Substitutions in a minibinder against an HU domain protein

The target is an HU domain-containing protein from Chloroflexota, and the sequence used here may be just one domain of it. The site combines a helix near its N-terminus with nearby loops, strands and other helices, presenting hydrophobic side chains among many lysines and arginines.

Target sequence: MARIMQAVRDYGPKVKLNPTAQLEQVADWMAMRTGLNKSEIQMVLQETNEAILYFNSQGTPVKLPGVGTFTPSVSREGTFKINFRADAGLKKRINAGDAYSGQMINKNRIGLDNAGYKELWDADHADDPLDV

The starting design is a helical minibinder of 64 residues: HKTKDEQMEDTLIKVFKESGATDPEEWRDKVLDYLKNNGMDELAEFAEKFSYDNWSTLFHLLLQ

Backbone model:
Amino acid sequence: MARIMQAVRDYGPKVKLNPTAQLEQVADWMAMRTGLNKSEIQMVLQETNEAILYFNSQGTPVKLPGVGTFTPSVSREGTFKINFRADAGLKKRINAGDAYSGQMINKNRIGLDNAGYKELWDADHADDPLDV
Amino acid sequence: HKTKDEQMEDTLIKVFKESGATDPEEWRDKVLDYLKNNGMDELAEFAEKFSYDNWSTLFHLLLQ
Repeated sequence: MARIMQAVRDYGPKVKLNPTAQLEQVADWMAMRTGLNKSEIQMVLQETNEAILYFNSQGTPVKLPGVGTFTPSVSREGTFKINFRADAGLKKRINAGDAYSGQMINKNRIGLDNAGYKELWDADHADDPLDV
Repeated sequence: HKTKDEQMEDTLIKVFKESGATDPEEWRDKVLDYLKNNGMDELAEFAEKFSYDNWSTLFHLLLQ
């Protein structure tokens, strides 16, 4: 019997991801905007990685204003994790006006409720109706 | 009688609601941590099949 979680996975809205921008692309972009040397930018970004590890390894969160916060945690089994949470300002800016310019899958299903997911699911799965 | 899949979803929904999370990212992380810490590997594997977008949509649908 199908359930709502499966219907959301199949029919719900999603960002259509482009290929990941690698460090070199990011450094090139930053060099164009700042006039700084690309190699120096790459060196600073590498030191950022080391700084995050250094401070988190000692139980110290790292906050990069405008970017976010890296916080260490430990699981019940003793496994350490570095958690990242994007700065609230970035989250606000990506939602402002027409800031998002990428593609989406199922964009027209933003805001759809349970009854809407049932309608979509049942149309494709007449012999396995969604129970909502 | 519920199927195994229905029981798994019901259990996941209970864990979601009990997590105390205030946003979808926190919700996903708390649920997966709880499942793994309690040896519920099958449920954790099932939950990992959902994208971040799915968790965001489900957060709205299930906690409203």

All structures and outcomes here are predictions from a structural model, plausible but untested by experiment. Each mutant is made from, and compared with, the best design so far. Substitutions are always in the binder.

The first mutant carries F50Q, in a loop where the phenylalanine rests against target M5 and R9. It is predicted to be very damaging, and no reliable complex emerges. In this sequence context, the ring probably gives M5 cover that a polar amide cannot supply.

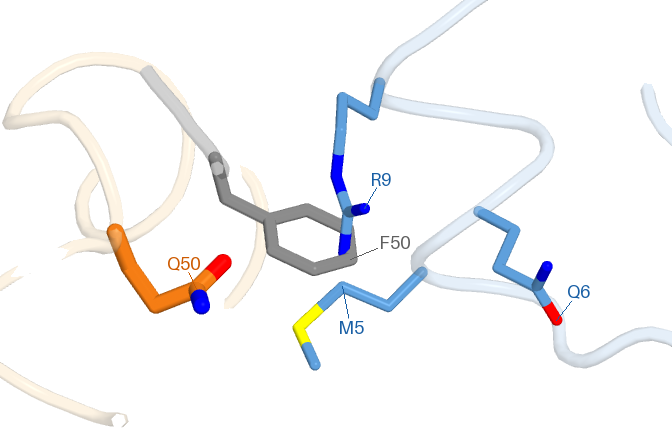
F50Q beside target M5, Q6 and R9, with the old side chain in gray, the new in orange and target residues in blue. Each close-up shows one of several predicted models, with close polar atoms joined by dashes; a bond that most other predictions lack is treated as absent in the text.

D23W replaces a loop aspartate that forms a salt bridge with target R85. The substitution is predicted to be tolerated, without gain, and is not kept. Tryptophan lies against the same arginine, so packing may compensate for the lost charge pair.

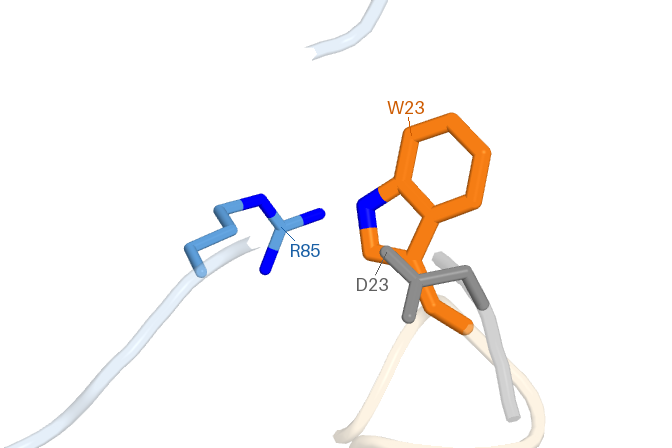
D23W next to target R85.

In helix 4, L61S changes a leucine that contacts target I4, D113 and Y117. This mutant underperforms badly in silico and has no dependable bound position. Serine is probably too small and polar to fill the space between the isoleucine and tyrosine.

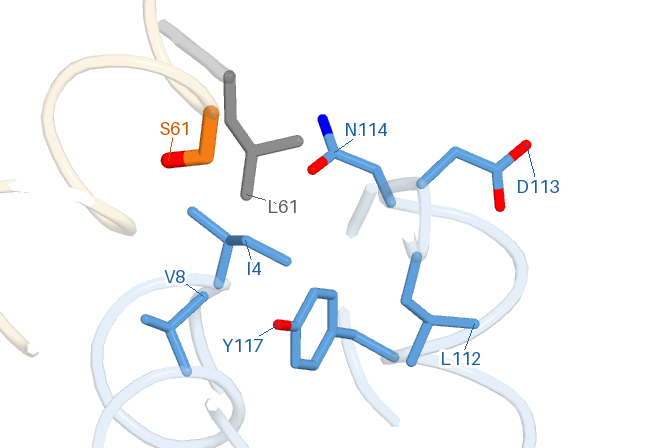
L61S among target I4, V8, D113 and Y117.

E25D shortens a helix 2 glutamate that pairs with target K91. Predicted binding is about unchanged, and the starting design stays. Aspartate hardly reaches K91, but binder E26 gains a salt bridge to target R85, which may offset the loss.

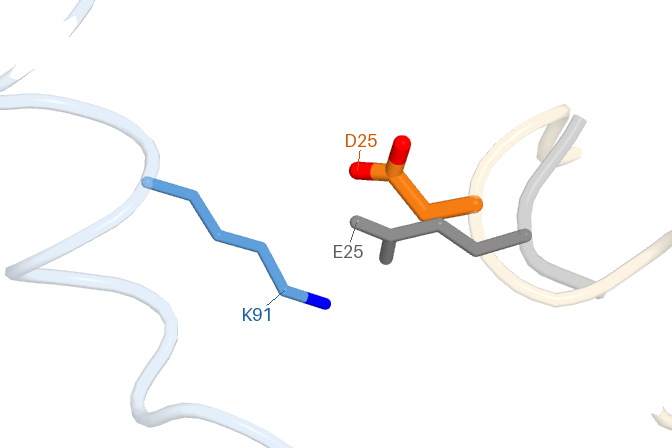
E25D near target K91, with the old binder overlaid on the new pose.

Also in helix 2, D33F removes a salt bridge to target K81. It is predicted to be tolerated, bringing no advantage, and is left behind. The ring settles against target S75, suggesting that this charge pair is replaceable too.

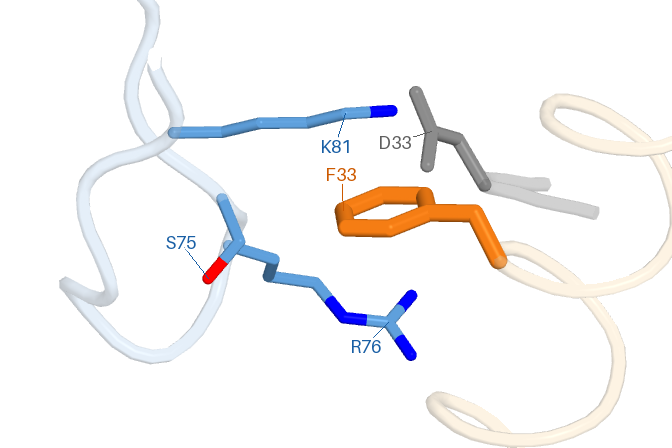
D33F with target S75, R76 and K81.

The next mutant combines N37T and D53R. N37, in helix 2, has a backbone hydrogen bond with target R76, while D53, in helix 4, lies against target K14 and hydrogen bonds to the backbone of target V15. The pair is predicted to diminish binding greatly, leaving no trustworthy complex. Arginine may be repelled by K14, although either substitution could contribute.

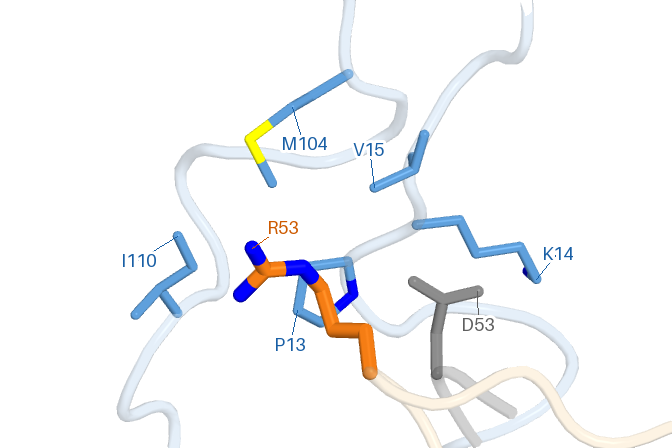
D53R near target P13, K14 and V15.

D53T alone alters the same contacts with target K14 and V15. It is predicted to be severely damaging, and the binder's placement becomes uncertain. Threonine can hydrogen bond, but probably cannot match a carboxylate that accepts a backbone hydrogen bond beside a positive lysine.

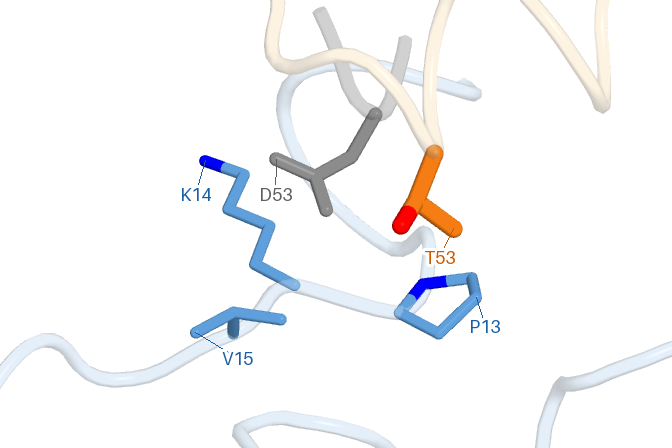
D53T beside target P13, K14 and V15.

D53Q and N54Q change that aspartate along with its neighbor, which leans on target R9. In silico, the mutant underperforms by a wide margin and finds no clear binding mode. The longer amides may fit poorly, and a negative charge is lost, but these effects cannot be separated.

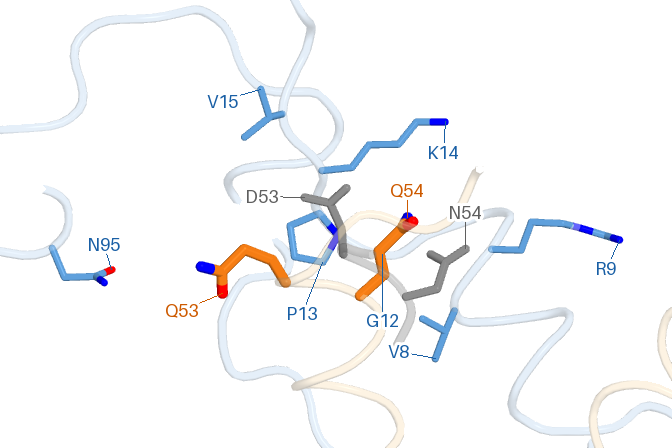
D53Q and N54Q with target V8, R9, K14 and V15.

N38G changes a helix 2 residue that only grazes target R76, and its companion T57F changes a helix 4 threonine nestled against target V8 and Y117. Together they are predicted to diminish binding sharply. With no reliable structure, crowding by the ring and loosening of the helix by glycine are both plausible causes.

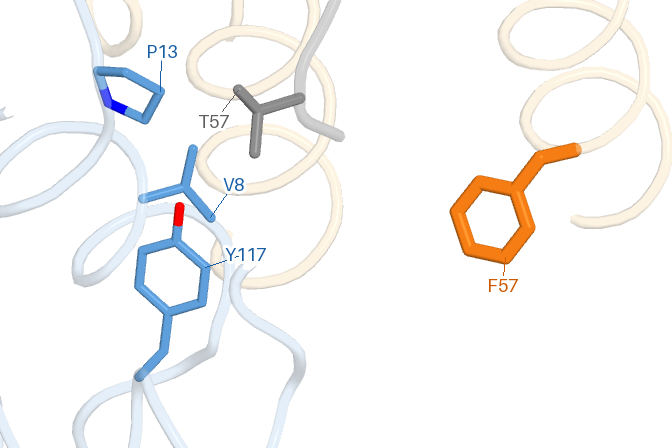
T57F overlaid on the earlier pose, near target V8, P13 and Y117.

F50W enlarges the ring that meets target M5 and R9. The substitution is predicted to be highly damaging, with no settled complex. The bulkier indole may not fit, so aromatic character alone seems insufficient here.

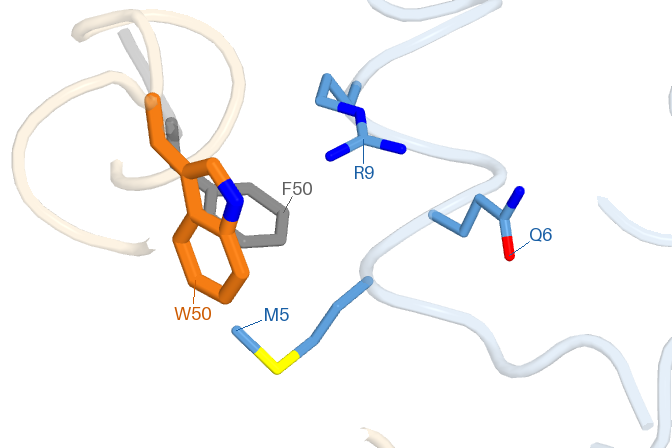
F50W overlaid on the earlier pose, beside target M5, Q6 and R9.

D53L puts a hydrophobic side chain of similar shape in place of the aspartate at target K14 and V15. It underperforms heavily in silico and cannot be placed with confidence. Leucine's side chain cannot hydrogen bond, which again points to the carboxylate.

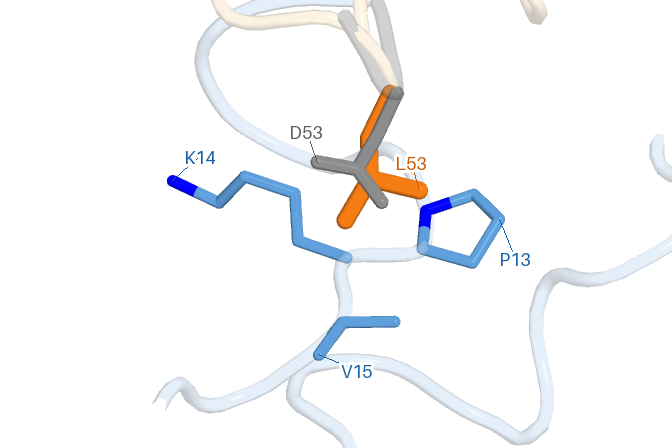
D53L overlaid on the earlier pose, with target P13, K14 and V15.

L12H and E25R alter a helix 1 leucine touching target M5 and the glutamate paired with target K91. This combination is predicted to diminish binding, and its bound arrangement is uncertain. Histidine may be too polar for M5, or arginine may be repelled by K91.

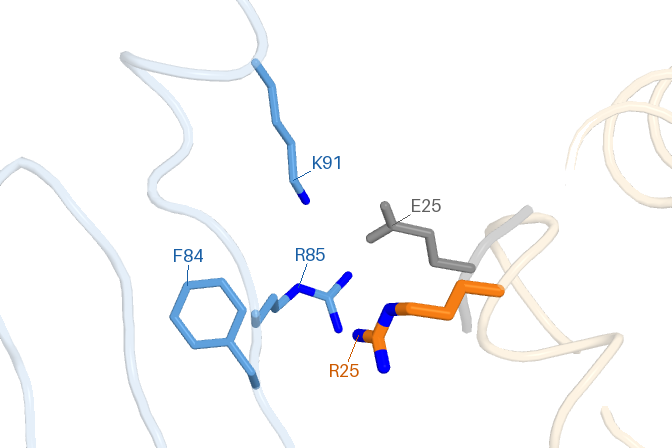
E25R near target F84, R85 and K91.

F16W changes a helix 1 residue with no consistent target contact, while L61E replaces the leucine against target I4, D113 and Y117. The pair is predicted to be very damaging and yields no credible complex. As with serine, polarity at position 61 is a likely cause, now with an acid near D113, though the tryptophan may also matter.

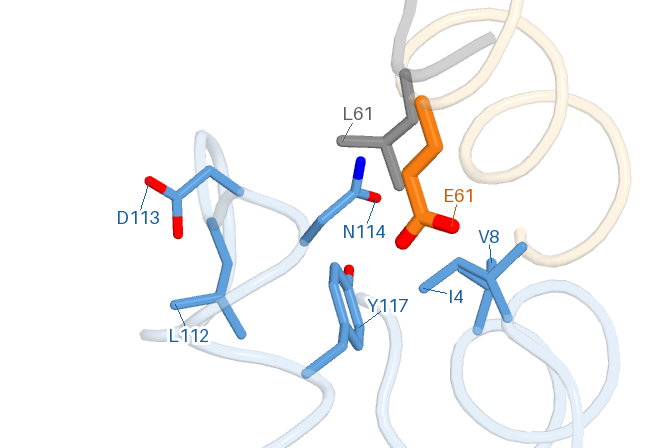
L61E overlaid on the earlier pose, among target I4, D113 and Y117.

M8L replaces a helix 1 methionine that makes no lasting contact with the target. It is predicted to boost binding, and this mutant becomes the best design so far. Leucine packs against target M5. Binder D5 gains contact with target Q6 and a salt bridge to target R9, and binder E9 pairs with target R3, while binder N54 leaves R9. The leucine probably helps seat helix 1 along the target's N-terminal segment.

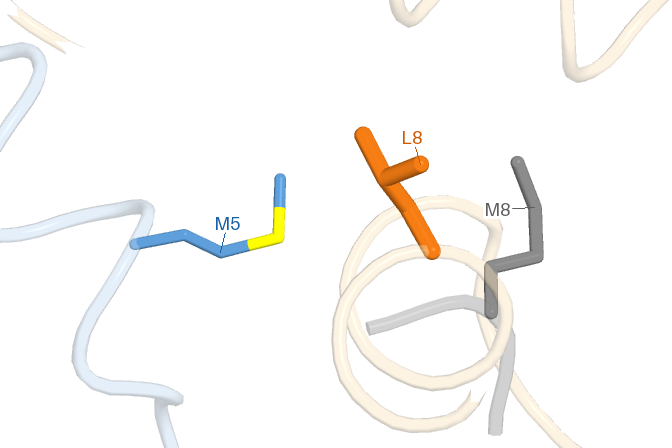
M8L beside target M5, with the old binder overlaid on the new pose.

L8R and D23T then replace that leucine on target M5 and the aspartate paired with target R85. The mutant underperforms in silico. Arginine finds no steady partner, threonine only brushes R85, binder D5 loses target Q6 and R9, and binder E25 loses a salt bridge to R85. Since position 23 tolerates tryptophan in the starting design, losing the leucine seems the likelier cause.

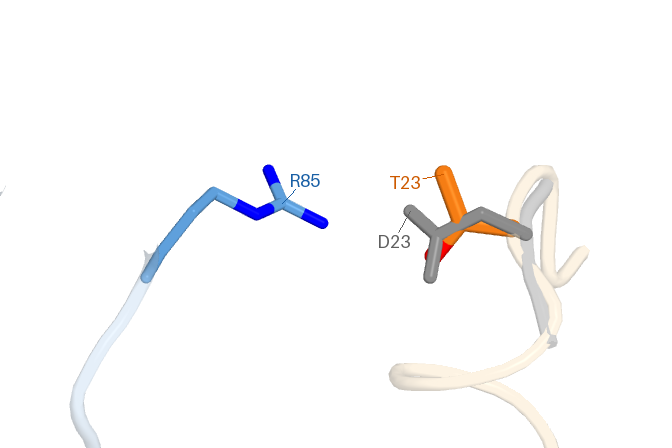
D23T next to target R85.

L62F changes a helix 4 leucine that has no regular target contact. It is predicted to be strongly advantageous and is carried forward with M8L. The ring only skims target I4, while binder L58 gains packing on I4 and binder E25 loses its bridge to target K91. These modest changes do not explain so large a gain, though the ring may help position helix 4.

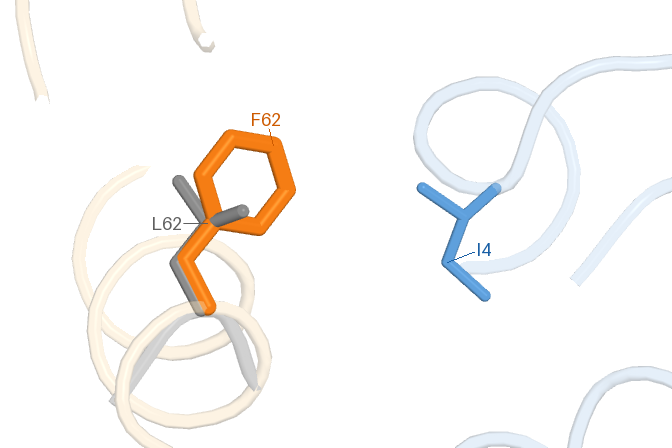
L62F near target I4.

N54E and T57Y alter neighbors on helix 4: N54 now rests on target V8, and T57 on target V8 and Y117. They are predicted to diminish binding steeply, with no well-defined complex. Both mutants with a ring at position 57 fare poorly, suggesting limited room, but neither isolates that substitution.

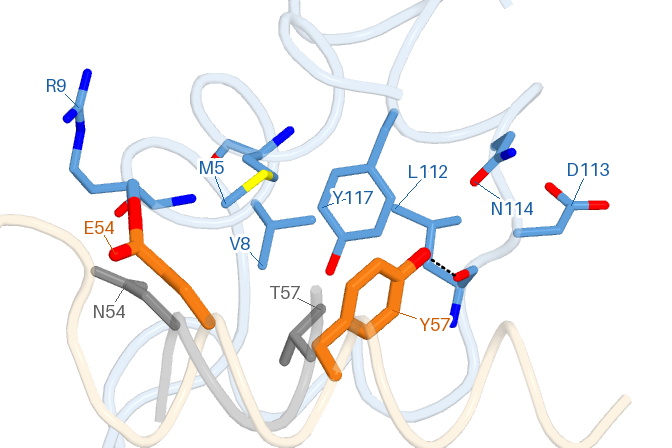
N54E and T57Y with target V8, R9 and Y117.

L12M and F50Q change a leucine now only lightly touching target M5 and the phenylalanine against target M5 and R9. In silico, this mutant outperforms the best design so far, and both substitutions are kept. Methionine packs against M5, glutamine just reaches R9, and binder E9 regains packing on M5 and hydrogen bonds to the backbone of target I4 and M5. F50Q alone is predicted to be very damaging in the starting design, so context matters. Binder L8 and M12 may now cover M5 well enough to make the ring dispensable.

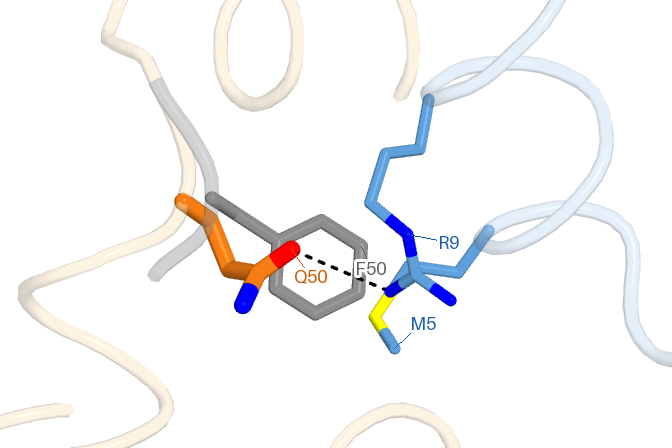
F50Q beside target M5 and R9.

F46D changes a helix 3 residue in faint contact with target M5 and R9, and D53F replaces the aspartate at target K14 and V15. The combination is predicted to be severely damaging, without a reliable bound structure. This fits the other replacements of D53, although a charge at position 46 could also disturb the binder's fold.

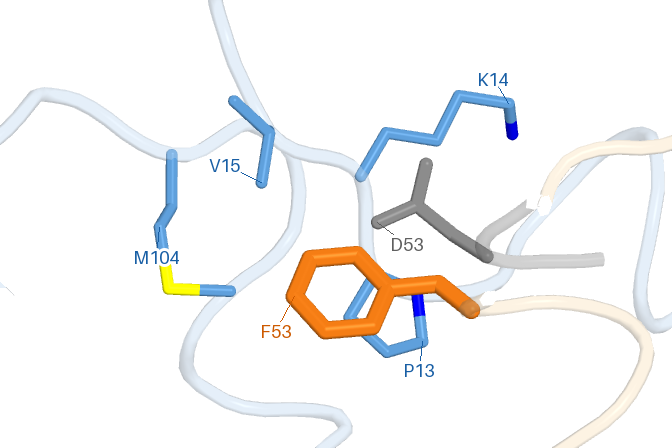
D53F near target P13, K14, V15 and M104.

The best design overall carries M8L, L12M, F50Q and L62F, and far outperforms the starting design in silico: HKTKDEQLEDTMIKVFKESGATDPEEWRDKVLDYLKNNGMDELAEFAEKQSYDNWSTLFHLFLQ

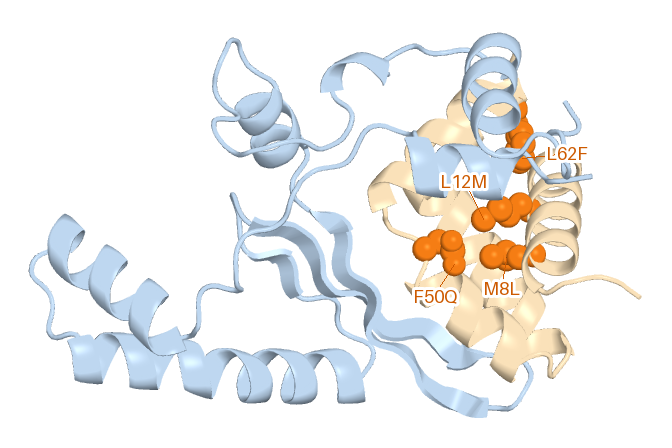
The final complex, with the target in pale blue, the binder in pale orange and side chains that differ from the start as orange spheres.

The predictions favor a binder that covers target I4, M5, V8 and Y117 with well-fitted, mostly hydrophobic side chains. In the binder, L8 and M12 meet M5, while T57, L58 and L61 cover the remainder, with phenylalanine favored alongside them at position 62. Glutamine at position 50 is accepted in this setting, but not in the starting sequence.

Among polar positions, the predictions most clearly favor aspartate at 53, facing target K14 and the backbone of V15. Binder E9 also engages the target's backbone, and binder D5, E9 and D10 complement the positive charges of target R9 and R3. The acids at binder positions 23, 25 and 33 appear more forgiving. The changes to avoid are replacing D53, making position 61 polar, placing tryptophan at 50 and, on the less direct evidence of paired substitutions, putting a ring at 57 or arginine at 8.